The surface this binder covers is largely a stretch of beta strands, rich in aromatic side chains and edged by loops that carry polar and charged ones. It belongs to a MORN repeat protein from Halteria grandinella. Nobody has measured binding here: every structure and outcome comes from computer prediction.

Here is the target: MLDGKRDGYGIVYCTSTNNDAWLYECEWKQGSPINNGRFIWIYGVKKWNQWEGPLMSDYLLTGTGSWQDEDRYSYQGQFKQGRFHGQGKYIYPNGDFYQGEWMNNNRTGQGRFTNPNVTSYDGQQKEEKQVGVHKYYEKQGVLTKKQDHK

And here is the starting design, a helical minibinder of 85 residues: NKLLELIEKKQKDFKNNKEFQKYLKELKKKVDKYSKEELIEFIEEGKEEFLEKAMKAAAKSSGGSPDAEIYIAMAFALFDILLEQ

The two are predicted to dock like this:
């Protein structure tokens, strides 16, 4: 601690009255996180979230990073102020994934849903070609119902 | 004075968070009017309110919600201010 403020590598662990907990592990300067770090939030019974990436002075990720939770959901890509933003890959517990554009935690613009196990059935047809937005739109009604693995 | 500097730093750090900006402006108005104990209580109540909002945001989504992270960041900012008191 420099001048009574966090400075250098450290871990800050906090708890709430409901036994929820959160933890920041990063480099600190003048009490603010700098560089890449880790943020973990633990709540309820066996529920947790972990973020990893560039933490800014608002304690939120901005830049390229990752998120995952106890149910094997995960995201790898760009963040802006803690929200999925720009290019990113979101993986569902069953291995399906979406790769494409994000804004404010919502899928937007161009993107591709992929089911790796279904690609094994066709072998000859790569998920990229089947998932391509223009061709995929004609089958999107059918594939949207399959992508409701959401 | 030191509390005002901390509040102003958080206003800069969270410049794009309209809800937190509203909270910090209200807190700033109270600095000269409230006792230290009253200020601490007000900040503690705000921290707990943001933690409750984080829990509600998480309950609305399957898996962890990044919106919940935003409320946790606000709560941690208030915790950080309390540590300096």
């Amino acid at each position: 601690m420099l001048d009574g403020k966090r400075d250098g590598y450290g871990i800050v662990y906090c708890t709430s009255t409901n036994n929820d907990a959160w933890l920041y592990e990063c480099e600190w300067k003048q009490g603010s996180p700098i560089n890449n770090g880790r943020f973990i939030w633990i709540y309820g019974v066996k529920k947790w979230n972990q973020w990893e990436g560039p933490l800014m002075s608002d304690y939120l990720l901005t830049g390229t990073g990752s998120w995952q939770d106890e149910d094997r959901y995960s995201y790898q890509g760009q963040f802006k102020q803690g929200r999925f933003h720009g290019q990113g890959k979101y993986i569902y517990p069953n291995g399906d994934f979406y790769q494409g554009e994000w804004m404010n935690n919502n899928r937007t613009g161009q993107g591709r849903f992929t089911n790796p196990n279904v690609t094994s059935y066709d072998g000859q047809q790569k998920e990229e070609k089947q998932v391509g937005v223009h061709k995929y739109y004609e089958k999107q009604g059918v594939l949207t119902k399959k992508q409701d693995h959401k | 004075n030191k509390l005002l500097e901390l509040i102003e730093k958080k206003q800069k750090d969270f410049k794009n968070n309209k809800e937190f900006q509203k909270y910090l402006k209200e807190l700033k108005k109270k600095v000269d009017k409230y006792s230290k104990e009253e200020l601490i209580e007000f900040i503690e109540e705000g921290k707990e309110e943001f933690l409750e909002k984080a829990m509600k945001a998480a309950a609305k989504s399957s898996g962890g919600s990044p919106d919940a992270e935003i409320y946790i960041a606000m709560a941690f900012a208030l915790f950080d201010i309390l540590l300096e008191q």

Mutated positions are always the binder's, while residues written with a letter and number, like W41, are the target's. Each step is compared with the parent sequence, the best design up to that point.

We begin with I to P at position 70, in helix 4, where isoleucine rests against R83. With this mutation, predicted binding holds steady. Proline only grazes L60 and R83, so the lost packing probably matters little, and the helix may tolerate proline this near its start. The parent stays.

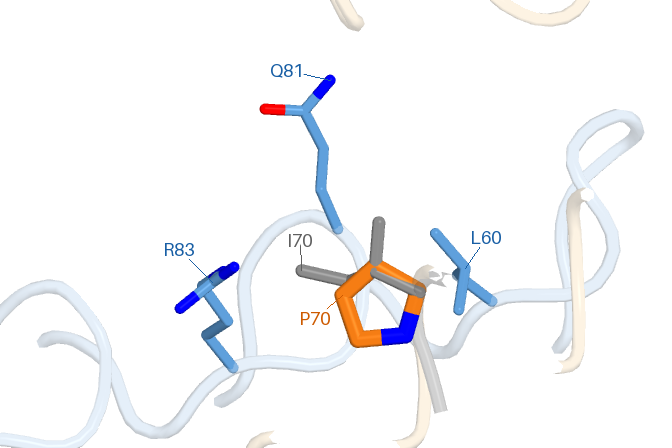
I to P at position 70 near L60, Q81 and R83, with the old side chain gray, the new one orange and target residues blue. These views use one predicted model apiece and draw its polar contacts as dashes; the text follows the consensus of the predictions, so the two can differ.

Next come F to L at position 14, E to Q at 48, G to A at 63 and L to V at 83. The phenylalanine lies against D58 and Y59, while the others skim, respectively, T17, the W67 region and R6. The modelled variant appears a far weaker binder. It finds no reliable placement, and we cannot single out a cause. We discard it.

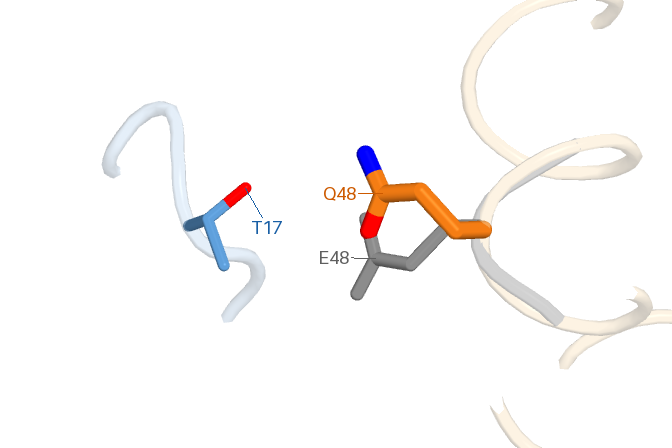
E to Q at position 48 beside T17, overlaid on the parent's pose.

Now take D to N at position 13, M to E at 55, P to E at 66 and E to A at 69. The original residues hydrogen-bond to S57, lean on W41 and Y43, meet N105, and press against W51 and L60, in that order. This set is predicted to weaken binding greatly. Again there is no trustworthy pose to interpret, and the parent stands.

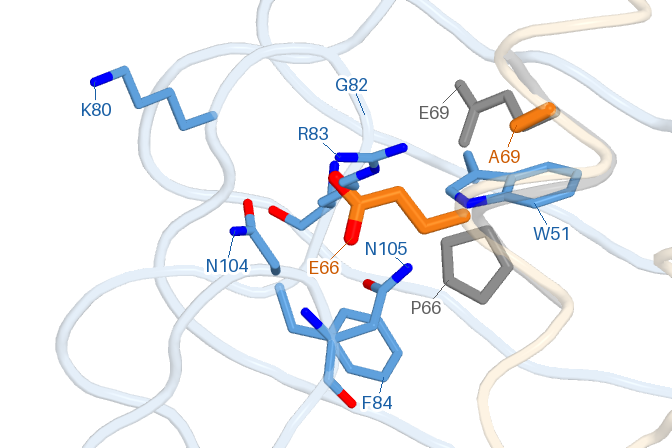
E to A at position 69 and P to E at 66 near W51, R83 and N105, overlaid on the parent's pose.

Consider E to R at position 48, in helix 3, where glutamate just brushes T17. What this does to predicted binding is weaken it sharply. The model no longer places the binder with confidence, which so faint a contact does not explain. Glutamate stays.

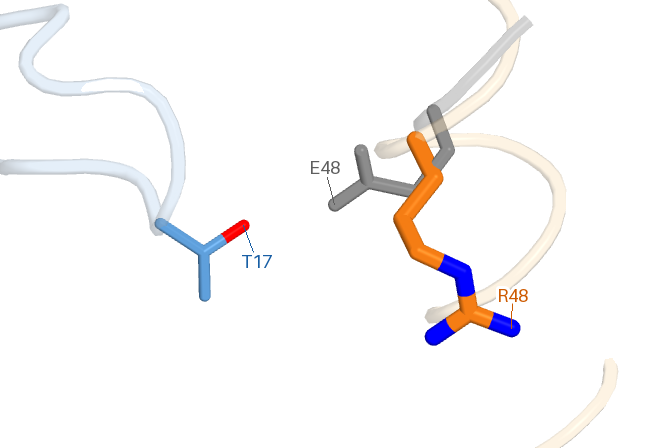
E to R at position 48, beside T17.

Then comes E to A at position 69 alone, replacing the helix 4 glutamate that sits against W51 and L60. With this mutation, computed binding improves greatly. Alanine still packs on W51, and likely spares the cost of stripping water from a charge among greasy side chains. Notice that the same mutation was hidden in an earlier losing set. This becomes the parent sequence.

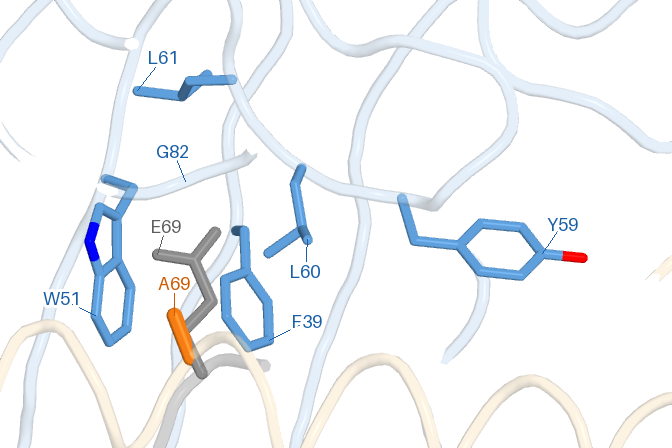
E to A at position 69, near F39, W51 and L60.

We turn to F to Y at position 76, whose ring nestles among V12, C14, Y24, W28 and Y59. In the model, this variant seems no different as a binder. Tyrosine keeps that packing and adds a hydrogen bond to R6, which perhaps only repays the hydroxyl's lost bonds to water. We keep phenylalanine.

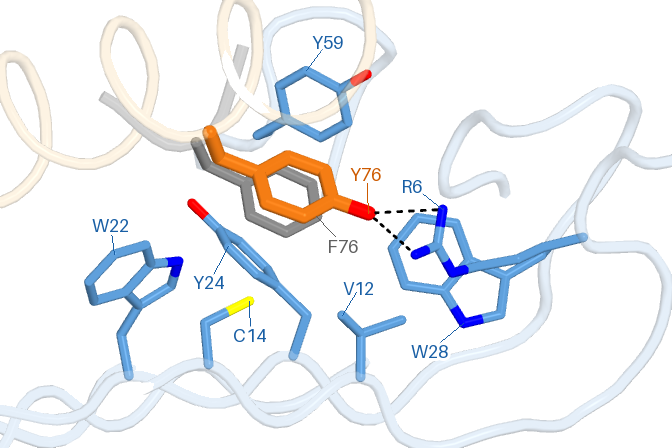
F to Y at position 76, among R6, V12, C14, Y24, W28 and Y59.

The next step is A to L at position 58, where helix 3 lies against W41 and Y43. This mutation is expected to weaken binding. Leucine meets the same two rings, so the extra bulk probably crowds a spot that alanine already fills. Alanine remains.

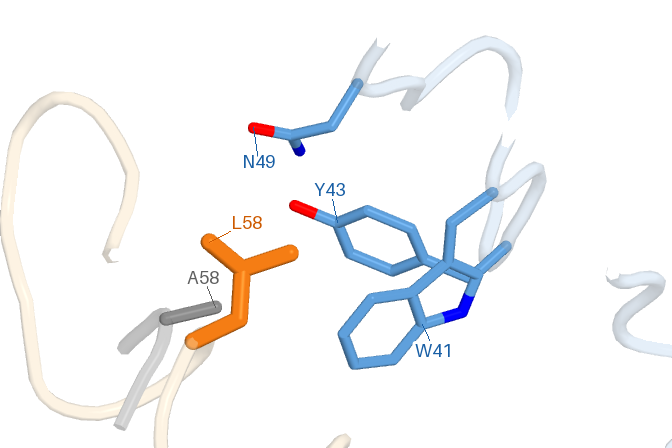
A to L at position 58, with W41, Y43 and N49.

Now we combine K to E at position 9, D to M at 13, S to W at 62 and A to V at 73. The first two hydrogen-bond to S32 and S57, the serine grazes Y73, and the alanine touches L60. What these do to modelled binding is weaken it severely. Glutamate pairs with K5, methionine and valine reach Y59, and tryptophan packs on Y73. But both hydrogen bonds go, as does position 16's contact with Q81, and those losses may outweigh the gains. The parent is unchanged.

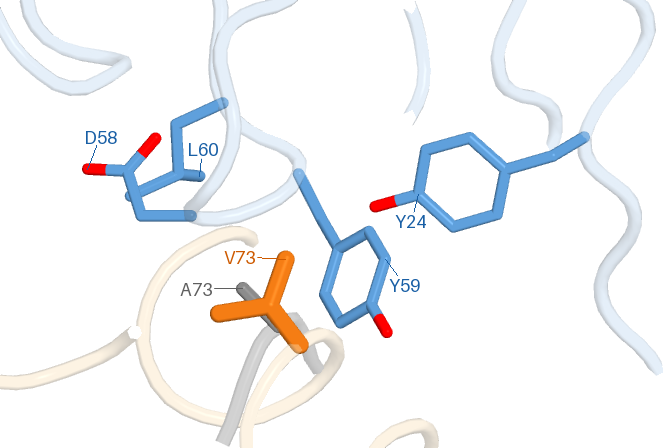
A to V at position 73, near Y59 and L60.

Take A to I at position 77, where alanine hardly reaches Y59. With this mutation, predicted binding weakens. Isoleucine packs on Y59, but that tyrosine loses its hydrogen bond to position 10 and its packing with position 14, which now meets L60. The branched side chain seems to displace helix 1's contacts, and we leave it behind.

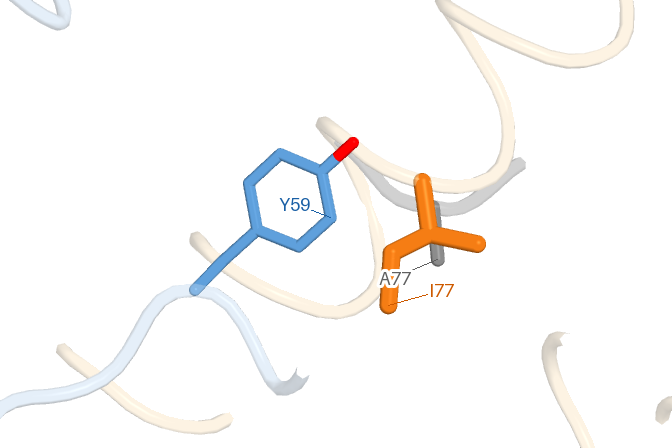
A to I at position 77, beside Y59.

Further along helix 4 is D to N at position 80, where aspartate forms a salt bridge with R6 and a hydrogen bond to Y59. The modelled variant looks like a stronger binder. Asparagine hydrogen-bonds to both, perhaps keeping the partners at a lower cost of shedding water. It joins the parent sequence.

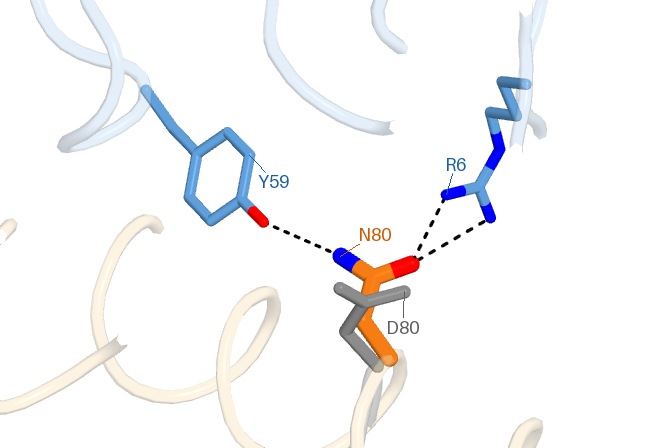
D to N at position 80, with R6 and Y59.

We move to G to L at position 63, a loop glycine whose backbone now hydrogen-bonds to Y90. This mutation weakens binding in the prediction. Leucine keeps the bond and packs on Y90, but position 80 loses its bond to R6. The loop may need glycine's backbone freedom, and we retain it.

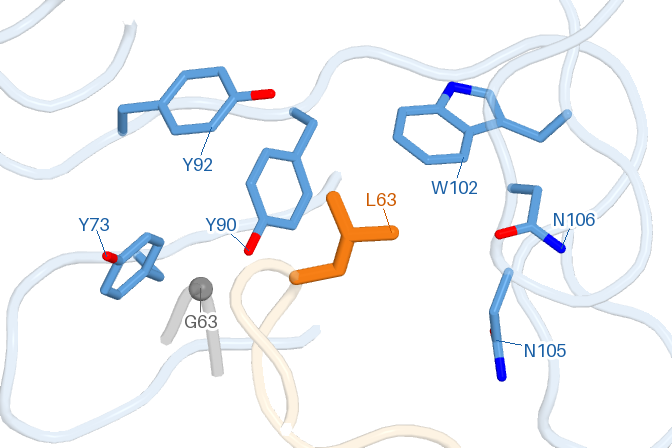
G to L at position 63, near Y73, Y90 and Y92.

Next is L to N at position 51, where leucine rests on W22. What this does to computed binding is leave it about as it is. Asparagine still packs there and hydrogen-bonds to D20, W22 and W41. Position 48 gains contact with S16 and T17, and position 75 takes over a W22 contact from 76. The gains and the cost of burying an amide may cancel, so leucine stays.

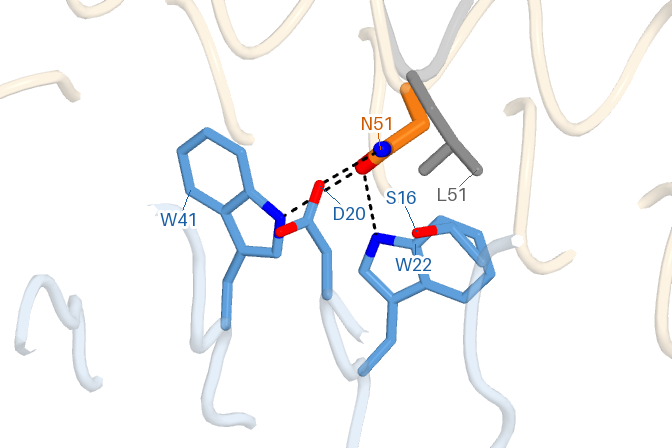
L to N at position 51, with D20, W22 and W41.

Now try K to Q at position 47, I to F at 70, A to L at 73 and L to A at 83. The outer two skim T15 and R6, while the middle two touch L60, with the isoleucine also on R83. With these mutations, predicted binding weakens drastically. No dependable pose emerges, so crowding around L60 is only a guess. We drop the set.

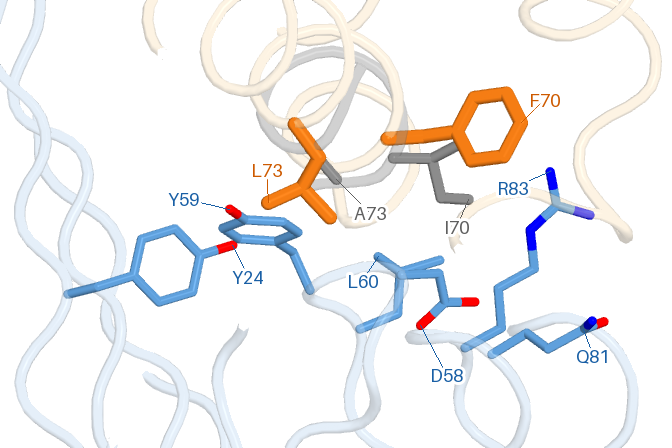
A to L at position 73 and I to F at 70, near Y59, L60 and R83.

Another step brings E to Q at position 48, S to E at 62, A to V at 77 and E to K at 84. These sites lightly touch, in turn, S16 and T17, Y73, Y59, and G4. As modelled, the variant is a much weaker binder. The pose shifts, positions 62 and 84 have no stable contact, and valine packs on Y59 while positions 10 and 80 lose their hydrogen bonds. That echoes isoleucine at 77, though the blame cannot be isolated. The parent holds.

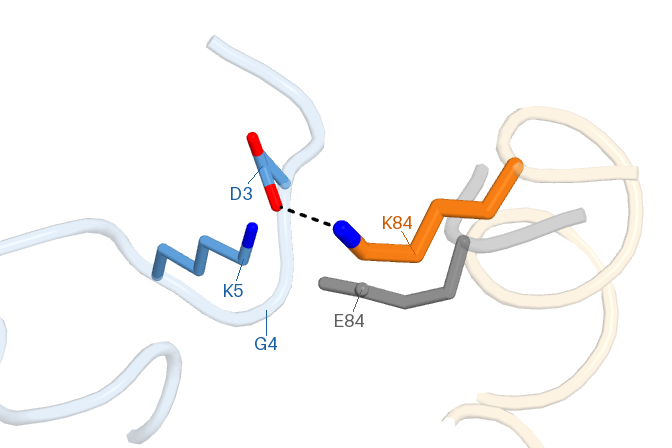
E to K at position 84, near D3, G4 and K5.

Then we have M to K at position 55, S to A at 61, F to A at 76 and F to Q at 79. Methionine lies on W41, serine has no lasting partner, the ring at 76 fills its hydrophobic cluster, and the ring at 79 covers C14. Together, these are predicted to improve binding. Lysine forms a salt bridge with D20 and lies along W41 and Y43. Alanine 76 touches W22, Y24 and Y59, glutamine meets C14 and W22, and position 61 stays free. Position 51 leaves W22 and 80 loses its hydrogen bonds, but 13, 73 and 84 gain contacts. The helices may be settling differently, and no single mutation can claim the credit. All four enter the parent sequence.

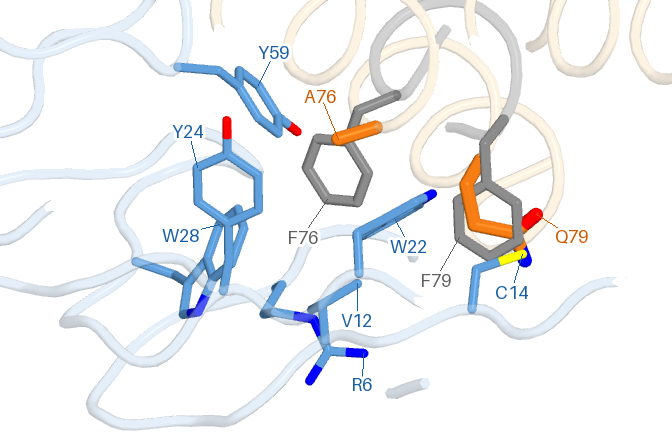
F to A at position 76 and F to Q at 79, near C14, W22, Y24 and Y59.

Consider D to N at position 13, F to K at 14, N to A at 16 and A to G at 68. Aspartate bonds to S32 and S57, phenylalanine covers D58 and Y59, asparagine brushes Q81, and alanine sits on W41. What the set does to expected binding is weaken it. The new asparagine holds S57 but not S32, lysine finds no steady partner, alanine grazes D58, and glycine scarcely meets W41. Positions 9 and 15 find new contacts, while the links to Y90 and from position 67 to R83 go. Lost packing on aromatic rings is a plausible contributor, and we keep the parent.

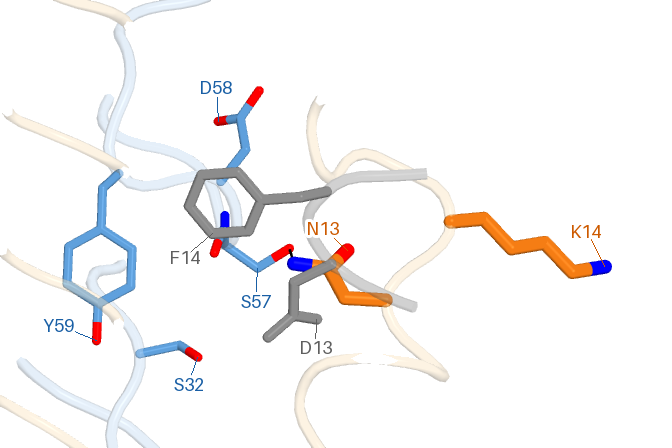
D to N at position 13 and F to K at 14, with S32, S57, D58 and Y59.

The best design therefore carries lysine at 55, alanine at 61, 69 and 76, glutamine at 79 and asparagine at 80. Its modelled interface is confident, and it is predicted to bind far better than the start.

Here is its sequence: NKLLELIEKKQKDFKNNKEFQKYLKELKKKVDKYSKEELIEFIEEGKEEFLEKAKKAAAKASGGSPDAAIYIAMAAALQNILLEQ

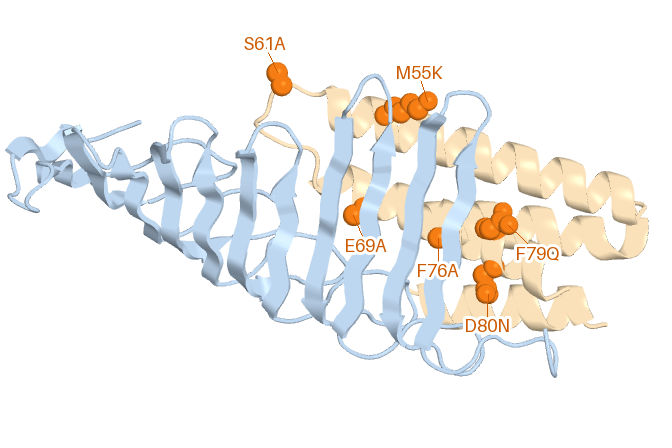
The final complex, with the target pale blue, the binder pale orange and side chains that differ from the start as orange spheres.

So what does this target want? The predictions favor small nonpolar side chains against its aromatic face, most clearly alanine at 69 on W51 and at 58 on W41 and Y43. Alanines at 54, 68, 73 and 76 and isoleucine at 72 fill out that core, though their individual worth is untested.

Around the core, the favored design uses lysines at 9 and 10 and aspartate at 13 for hydrogen bonds to S32, Y59 and S57, with phenylalanine at 14 over Y59. It pairs lysine at 55 with D20 and aspartate at 67 with R83, keeps glycine at 63 beside Y90, and prefers a neutral amide at 80.

The predictions argue against an acid at 69, arginine at 48, and bulk at 58, 63 or 77. On this surface, an added contact often brings no predicted gain, so check what it costs the contacts already there.